The target was a probable chorismate pyruvate-lyase from Aeromonas.

Target sequence: MVGGVVKSELYLSRSPLQSWCEPSGRTLPAVLAPWLLESGSLTQRLRDHGEGFALELLGYHDVMLAEDEARWLGEPQARCREVVLSLAGTACVYGWTLVPQRGMRCAALAGQGQTPLGELVFTSGAAQRRELQVATFAVEQSRWCRAAIVWGRRSLLEWQGIPLLVHELFLPGLVDDKESM

Starting minibinder: GELSPEEMREYRSKLRAILRVAADILLYDFLEAKSVEAARRKFEKRKEEFSSMPPDFKDEIEKFFDEGFEEMSDFLLELLRKSREYRRERRRR

All structures and outcomes here come from computing and comparing models, not from measurements.

## Pro54 to Leu

Predicted binding improved greatly after the binder's Pro54 was changed to Leu. The proline, in a loop after helix 2, had only grazed the target's Gln18, whereas leucine settled against the target's Leu17 and Ile149. The binder also shifted, forming backbone hydrogen bonds from its Ser52 and Met53 to target Arg26, and from Met53 to target Thr136. Covering a hydrophobic patch probably helped, as may removing proline's constraint on the backbone. This variant became the parent, the design on which further substitutions were made.

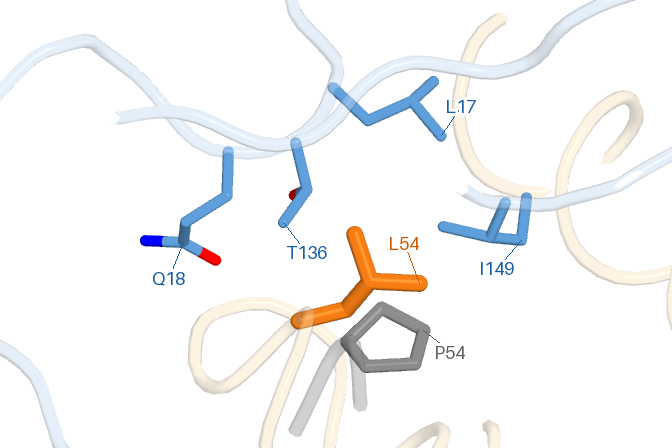
Pro54 to Leu near target Leu17, Gln18, Thr136 and Ile149, with the old side chain gray, the new one orange and target residues blue. The close-ups each come from a single predicted structure, whose polar contacts are dashed; only those that persist from model to model count as bonds in the text.

## Leu54 to Arg and Asp56 to Gln

Taken together, Leu54 to Arg and Asp56 to Gln appeared to strongly disfavor binding in the model. In the parent's loop, Leu54 covered target Leu17 and Ile149, while Asp56 hydrogen-bonded to target Gln18 through both side chain and backbone. The variant could not be placed reliably on the target. Putting a charge on a hydrophobic patch was a plausible cause, though the effects of the substitutions could not be separated. Neither was kept.

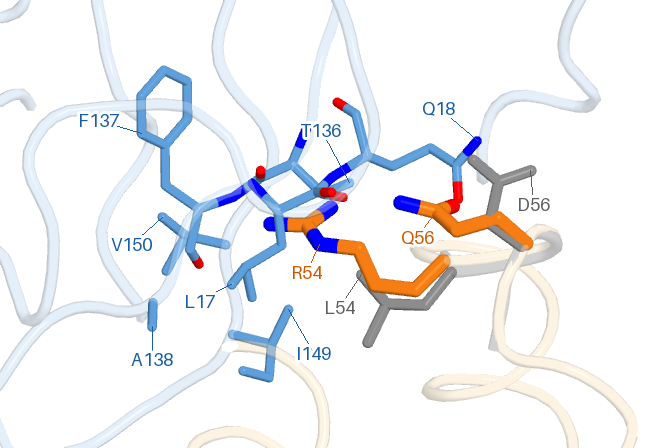
Leu54 to Arg and Asp56 to Gln, overlaid on the parent's pose, with target residues including Leu17, Gln18 and Ile149.

## Ile18 to Lys and Phe57 to Trp

The variant with Ile18 to Lys and Phe57 to Trp was severely impaired in predicted binding and was dropped. The binder's Ile18, on helix 1, had rested against target Leu17, and its loop residue Phe57 had brushed target Leu17 and Gln18. No trustworthy arrangement of the new complex emerged. Lysine may have been too polar beside a leucine, or tryptophan too bulky for the loop.

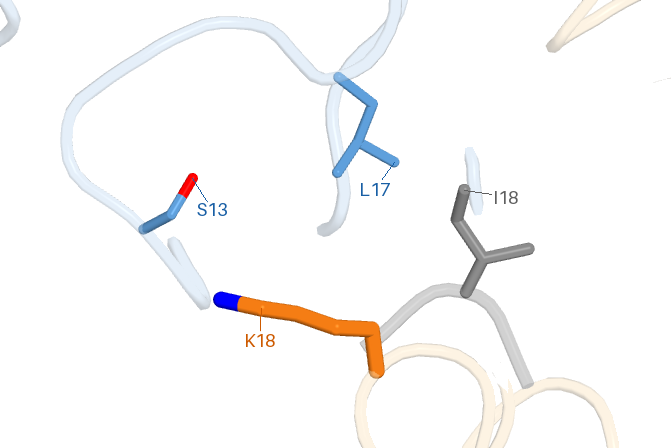
Ile18 to Lys, overlaid on the parent's pose, with target Ser13 and Leu17.

## Asp56 to Leu

With Asp56 to Leu, the binder was expected to bind far less tightly. Aspartate had hydrogen-bonded to target Gln18, but leucine found no lasting partner. The binder moved, gaining helix 1 contacts with target Ala138 and Ala147 while losing the backbone hydrogen bonds to target Arg26 and Thr136. In this parent, Asp56 seemed to help hold the loop in place, and it was retained.

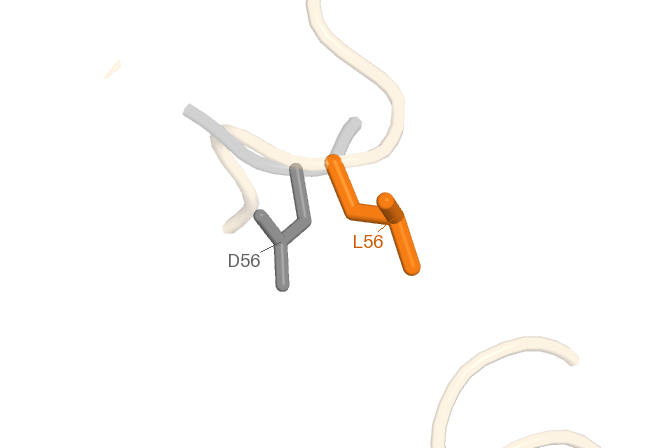
Asp56 to Leu, with the parent overlaid on the new pose and no target residue near enough to draw.

## Ala17 to Ile and Asp24 to Arg

For the variant with Ala17 to Ile and Asp24 to Arg, predicted affinity rose relative to the parent. Both positions lie on helix 1, where Ala17 had only skimmed target Leu12, and Asp24 target Ala147. Isoleucine now leaned on target Glu140, while arginine hydrogen-bonded to that residue's backbone and lay against Ala147. Farther along the helix, Ile25 met target Ala147, Tyr28 met target Arg146, and Glu32 formed a salt bridge with that arginine.

The longer side chains probably helped the helix reach the target, and a positive charge may suit the surroundings of Glu140 better than a negative one. Neither substitution was tested alone, and both passed into the new parent.

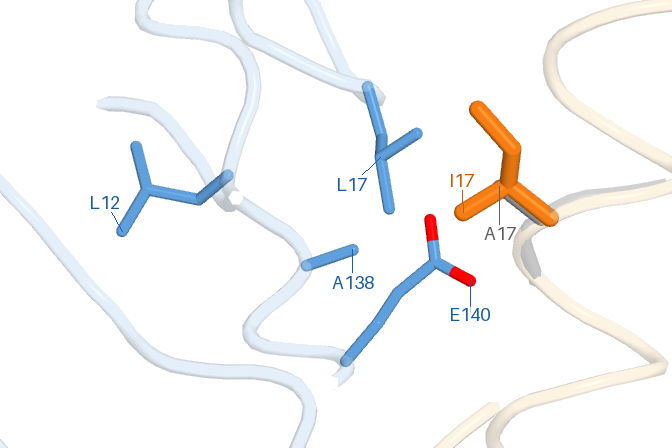
Ala17 to Ile, with target Leu12, Leu17, Ala138 and Glu140.

## Lys42 to Val

Computed binding after Lys42 to Val remained comparable. Neither side chain at this helix 2 position made a persistent contact with the target, which probably explains why removing the charge mattered so little. The parent stayed as it was.

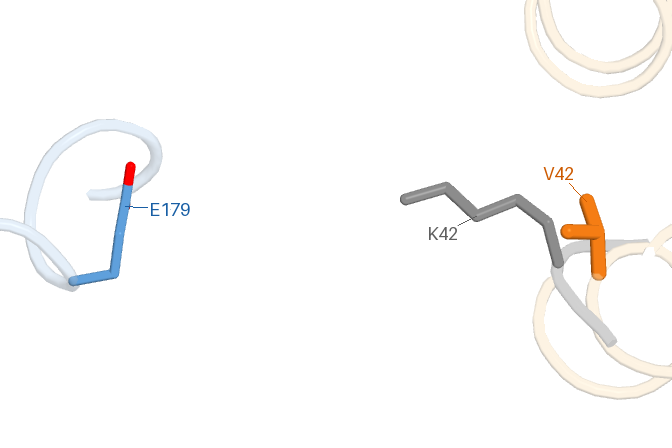
Lys42 to Val, with target Glu179.

## Met53 to Thr and Leu54 to Gly

As a pair, Met53 to Thr and Leu54 to Gly were predicted to weaken binding sharply. Met53, at the end of helix 2, had stretched across target Thr136, Ile149, Val150 and Trp151. Threonine reached only Thr136 and Ile149, and glycine gave up leucine's hydrophobic contacts for a faint touch on target Gln18. The backbone hydrogen bonds to target Arg26 also vanished, along with some helix 1 contacts. Shrinking both side chains likely left the hydrophobic patch poorly covered, and the pair was discarded.

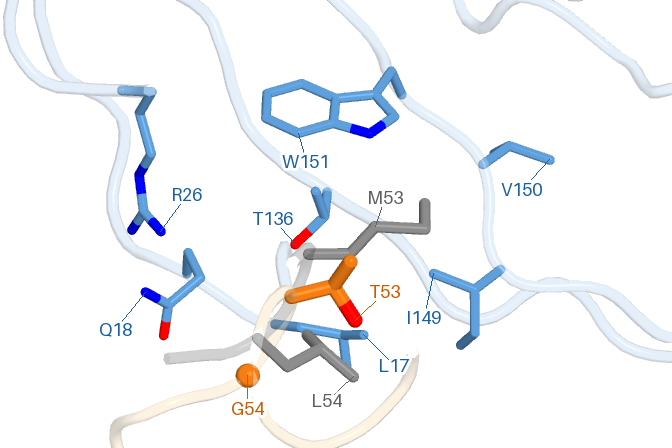
Met53 to Thr and Leu54 to Gly, with target residues including Leu17, Thr136, Ile149, Val150 and Trp151.

## Arg40 to Lys

In terms of modelled binding, the Arg40 to Lys variant was essentially unchanged. The swap preserved a positive charge at a helix 2 position where neither residue steadily engaged the target. It was not carried forward.

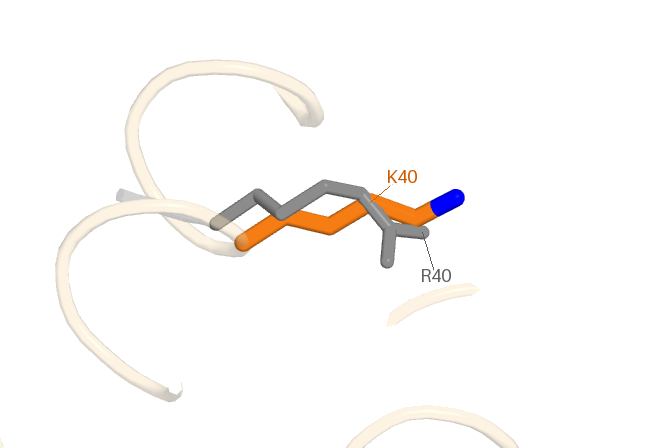
Arg40 to Lys, with no target residue near enough to draw.

## Phe50 to His and Asp56 to Leu

With Phe50 to His and Asp56 to Leu, the binder was expected to bind about as tightly as the parent. On helix 2, histidine sat against target Ile149 as phenylalanine had. Leu56 lacked aspartate's side-chain hydrogen bond to target Gln18 but kept the backbone one, and the binder's Leu54 and Phe57 also closed in on Gln18. Its Lys14 lost a hydrogen bond to target Leu17, and Ile25 drew away from target Ala147.

Asp56 to Leu had been very costly earlier, so context evidently mattered. Perhaps the revised helix 1 now steadied the binder, although His50 could also have contributed. The parent was retained.

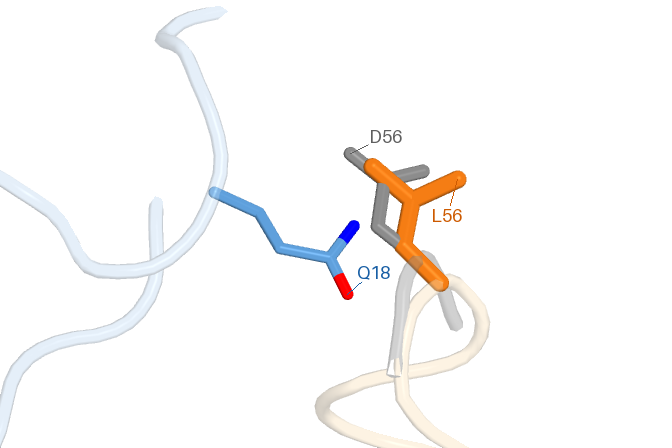
Asp56 to Leu, with target Gln18.

## Glu32 to Gln and Asp56 to Glu

For the variant with Glu32 to Gln and Asp56 to Glu, computed affinity fell. On helix 1, neutral glutamine could not keep the salt bridge to target Arg146. In the loop, the longer glutamate still touched target Gln18 but no longer hydrogen-bonded to it, and neighboring binder residues lost contacts with target Arg26 and Thr136. Preserving the charge at position 56 was therefore not enough to preserve its bonds. Either substitution could have caused the decline, and neither was adopted.

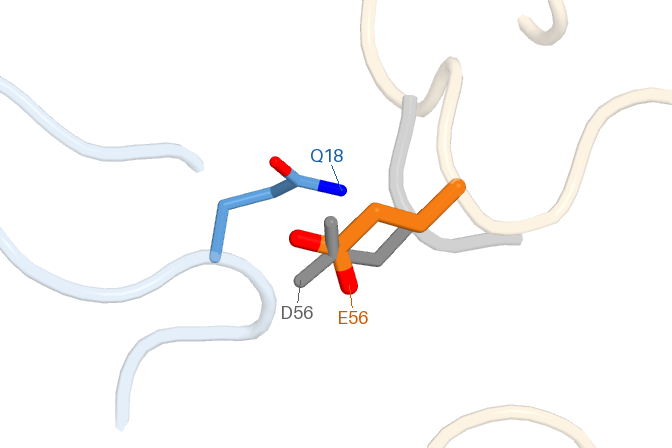
Asp56 to Glu, with target Gln18.

## Tyr28 to His

After Tyr28 to His, predicted binding remained much the same, and the parent was kept. The smaller ring on helix 1 still lay against target Arg146, although the binder's Glu32 lost its salt bridge to that residue. The bridge thus seemed dispensable, hinting that the previous variant had suffered more from its altered loop.

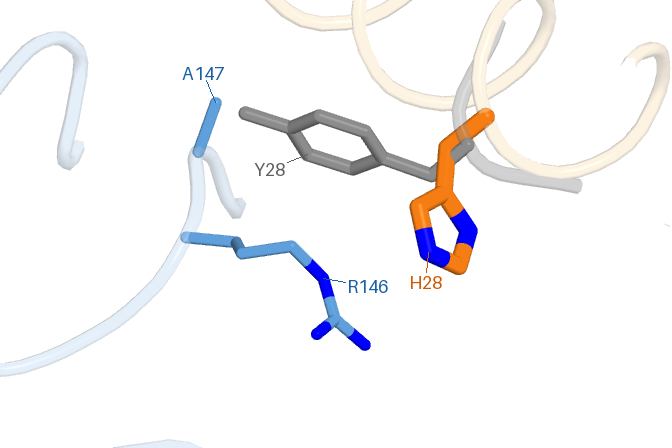
Tyr28 to His, with target Arg146 and Ala147.

## Leu54 to Gln

On its own, Leu54 to Gln appeared to heavily disfavor modelled binding. Glutamine stayed against target Leu17 and gained a hydrogen bond to target Thr136, but it lost leucine's contact with target Ile149. Meanwhile, the binder's Met53 lost its own backbone bond to Thr136. A new polar contact apparently could not repay those losses, so leucine stayed.

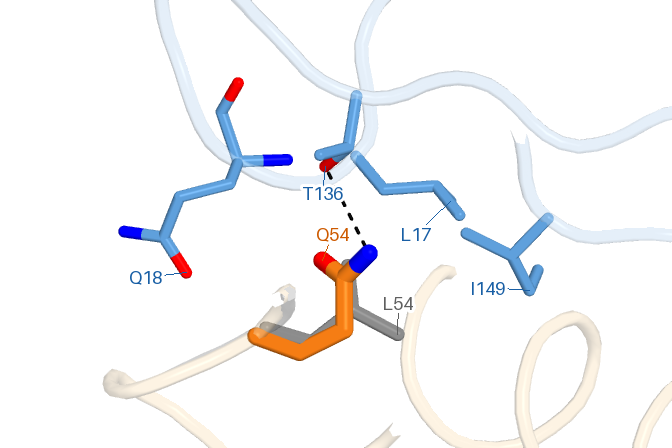
Leu54 to Gln, with target Leu17, Gln18, Thr136 and Ile149.

## Leu54 to Phe

The Leu54 to Phe variant was greatly impaired in predicted binding. Phenylalanine kept leucine's contacts with target Leu17 and Ile149 and added target Gln18, so its own contacts did not explain the result. Elsewhere, despite some gains, the binder lost hydrogen bonds to target Pro16 and Arg26, and its Ile17 traded target Glu140 for Leu17. The large, rigid ring may have disturbed the surrounding fit. It was not kept.

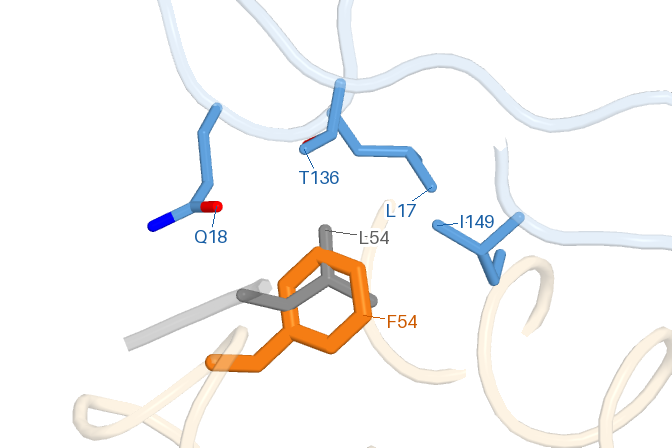
Leu54 to Phe, with target Leu17, Gln18, Thr136 and Ile149.

## Met53 to Phe and Phe69 to Tyr

With Met53 to Phe and Phe69 to Tyr, the binder was expected to hold the target much less tightly. Phe53 touched target Leu17 and Ile149 but lacked methionine's contacts with target Arg26, Thr136, Val150 and Trp151. The binder repositioned, and although its Tyr28 gained a hydrogen bond to target Gln141, Arg24 and Ser52 lost theirs and Val21 left target Ile149.

Position 69, on helix 3, had no stable target contact before or after. That made the loss of methionine's flexible chain the likelier cause, though an effect of Tyr69 on the fold could not be excluded. Both substitutions were dropped.

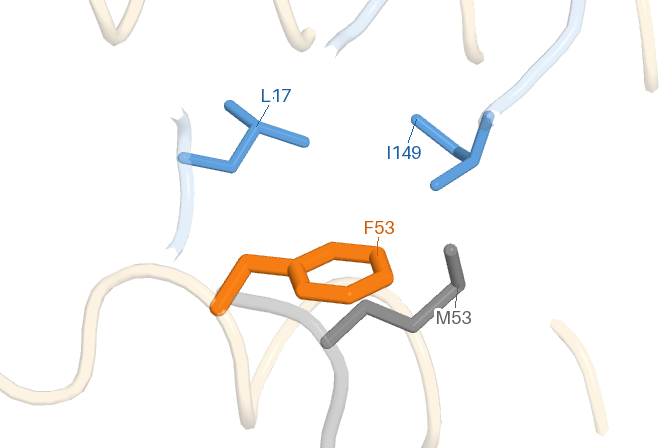
Met53 to Phe, with the parent overlaid on the new pose, beside target Leu17 and Ile149.

## Ile25 to Lys

For the Ile25 to Lys variant, predicted affinity stayed about level with the parent. On helix 1, isoleucine had simply rested on target Ala147. Lysine hydrogen-bonded to that residue's backbone, touched target Ala148 and formed a salt bridge with target Glu179. The cost of taking a flexible, charged side chain partly out of water may have offset these gains. The parent kept Ile25.

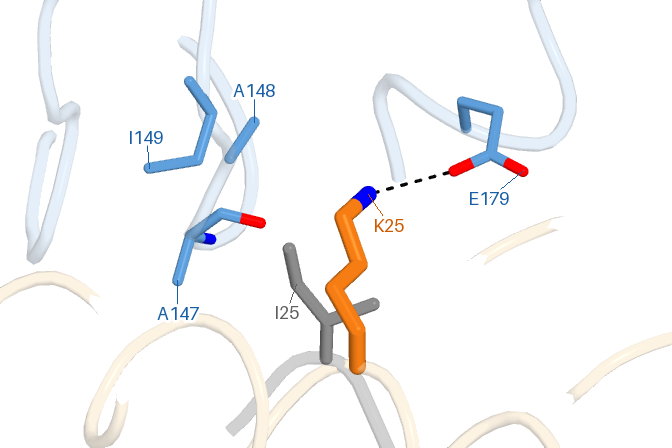
Ile25 to Lys, with target Ala147, Ala148, Ile149 and Glu179.

## What this target wants from a binder

The best design carried Pro54 to Leu, Ala17 to Ile and Asp24 to Arg. It was predicted to bind far better than the starting design, and its interface was modelled with confidence.

Final sequence: GELSPEEMREYRSKLRIILRVAARILLYDFLEAKSVEAARRKFEKRKEEFSSMLPDFKDEIEKFFDEGFEEMSDFLLELLRKSREYRRERRRR

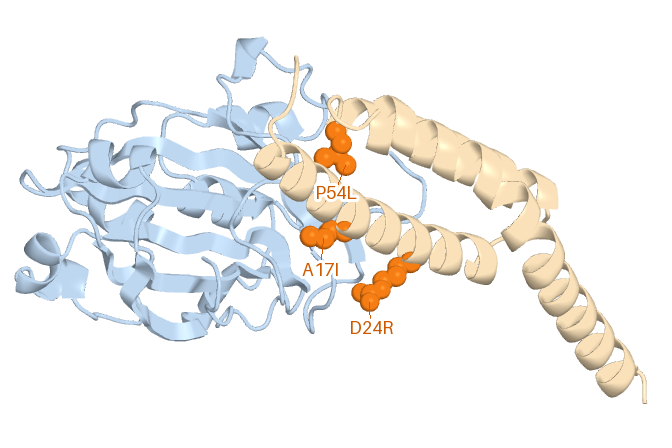
The final complex, with the target pale blue, the binder pale orange and the side chains that differ from the start as orange spheres.

The predictions most clearly favored a well-fitted hydrophobic side chain at binder position 54, against target Leu17 and Ile149. Leucine far outperformed proline, glutamine and phenylalanine, and paired substitutions that included arginine or glycine there also fared badly. With less direct evidence, they favored flexible Met53 reaching toward target Val150 and Trp151, and nonpolar Ile18 beside target Leu17.

Around that patch, the models favored keeping the backbone hydrogen bonds from binder positions 52 and 53 to target Arg26, and from 53 to target Thr136. Asp56 was the safest partner for target Gln18, although leucine was tolerated in one setting. On helix 1, Ile17 and Arg24 were favored as a pair beside target Glu140, while the substitutions tried at binder positions 25, 28, 40 and 42 made little difference.

Above all, the predictions argued against shrinking the side chains at 53 and 54, making them polar or replacing them with aromatic rings, even when the change offered a new contact.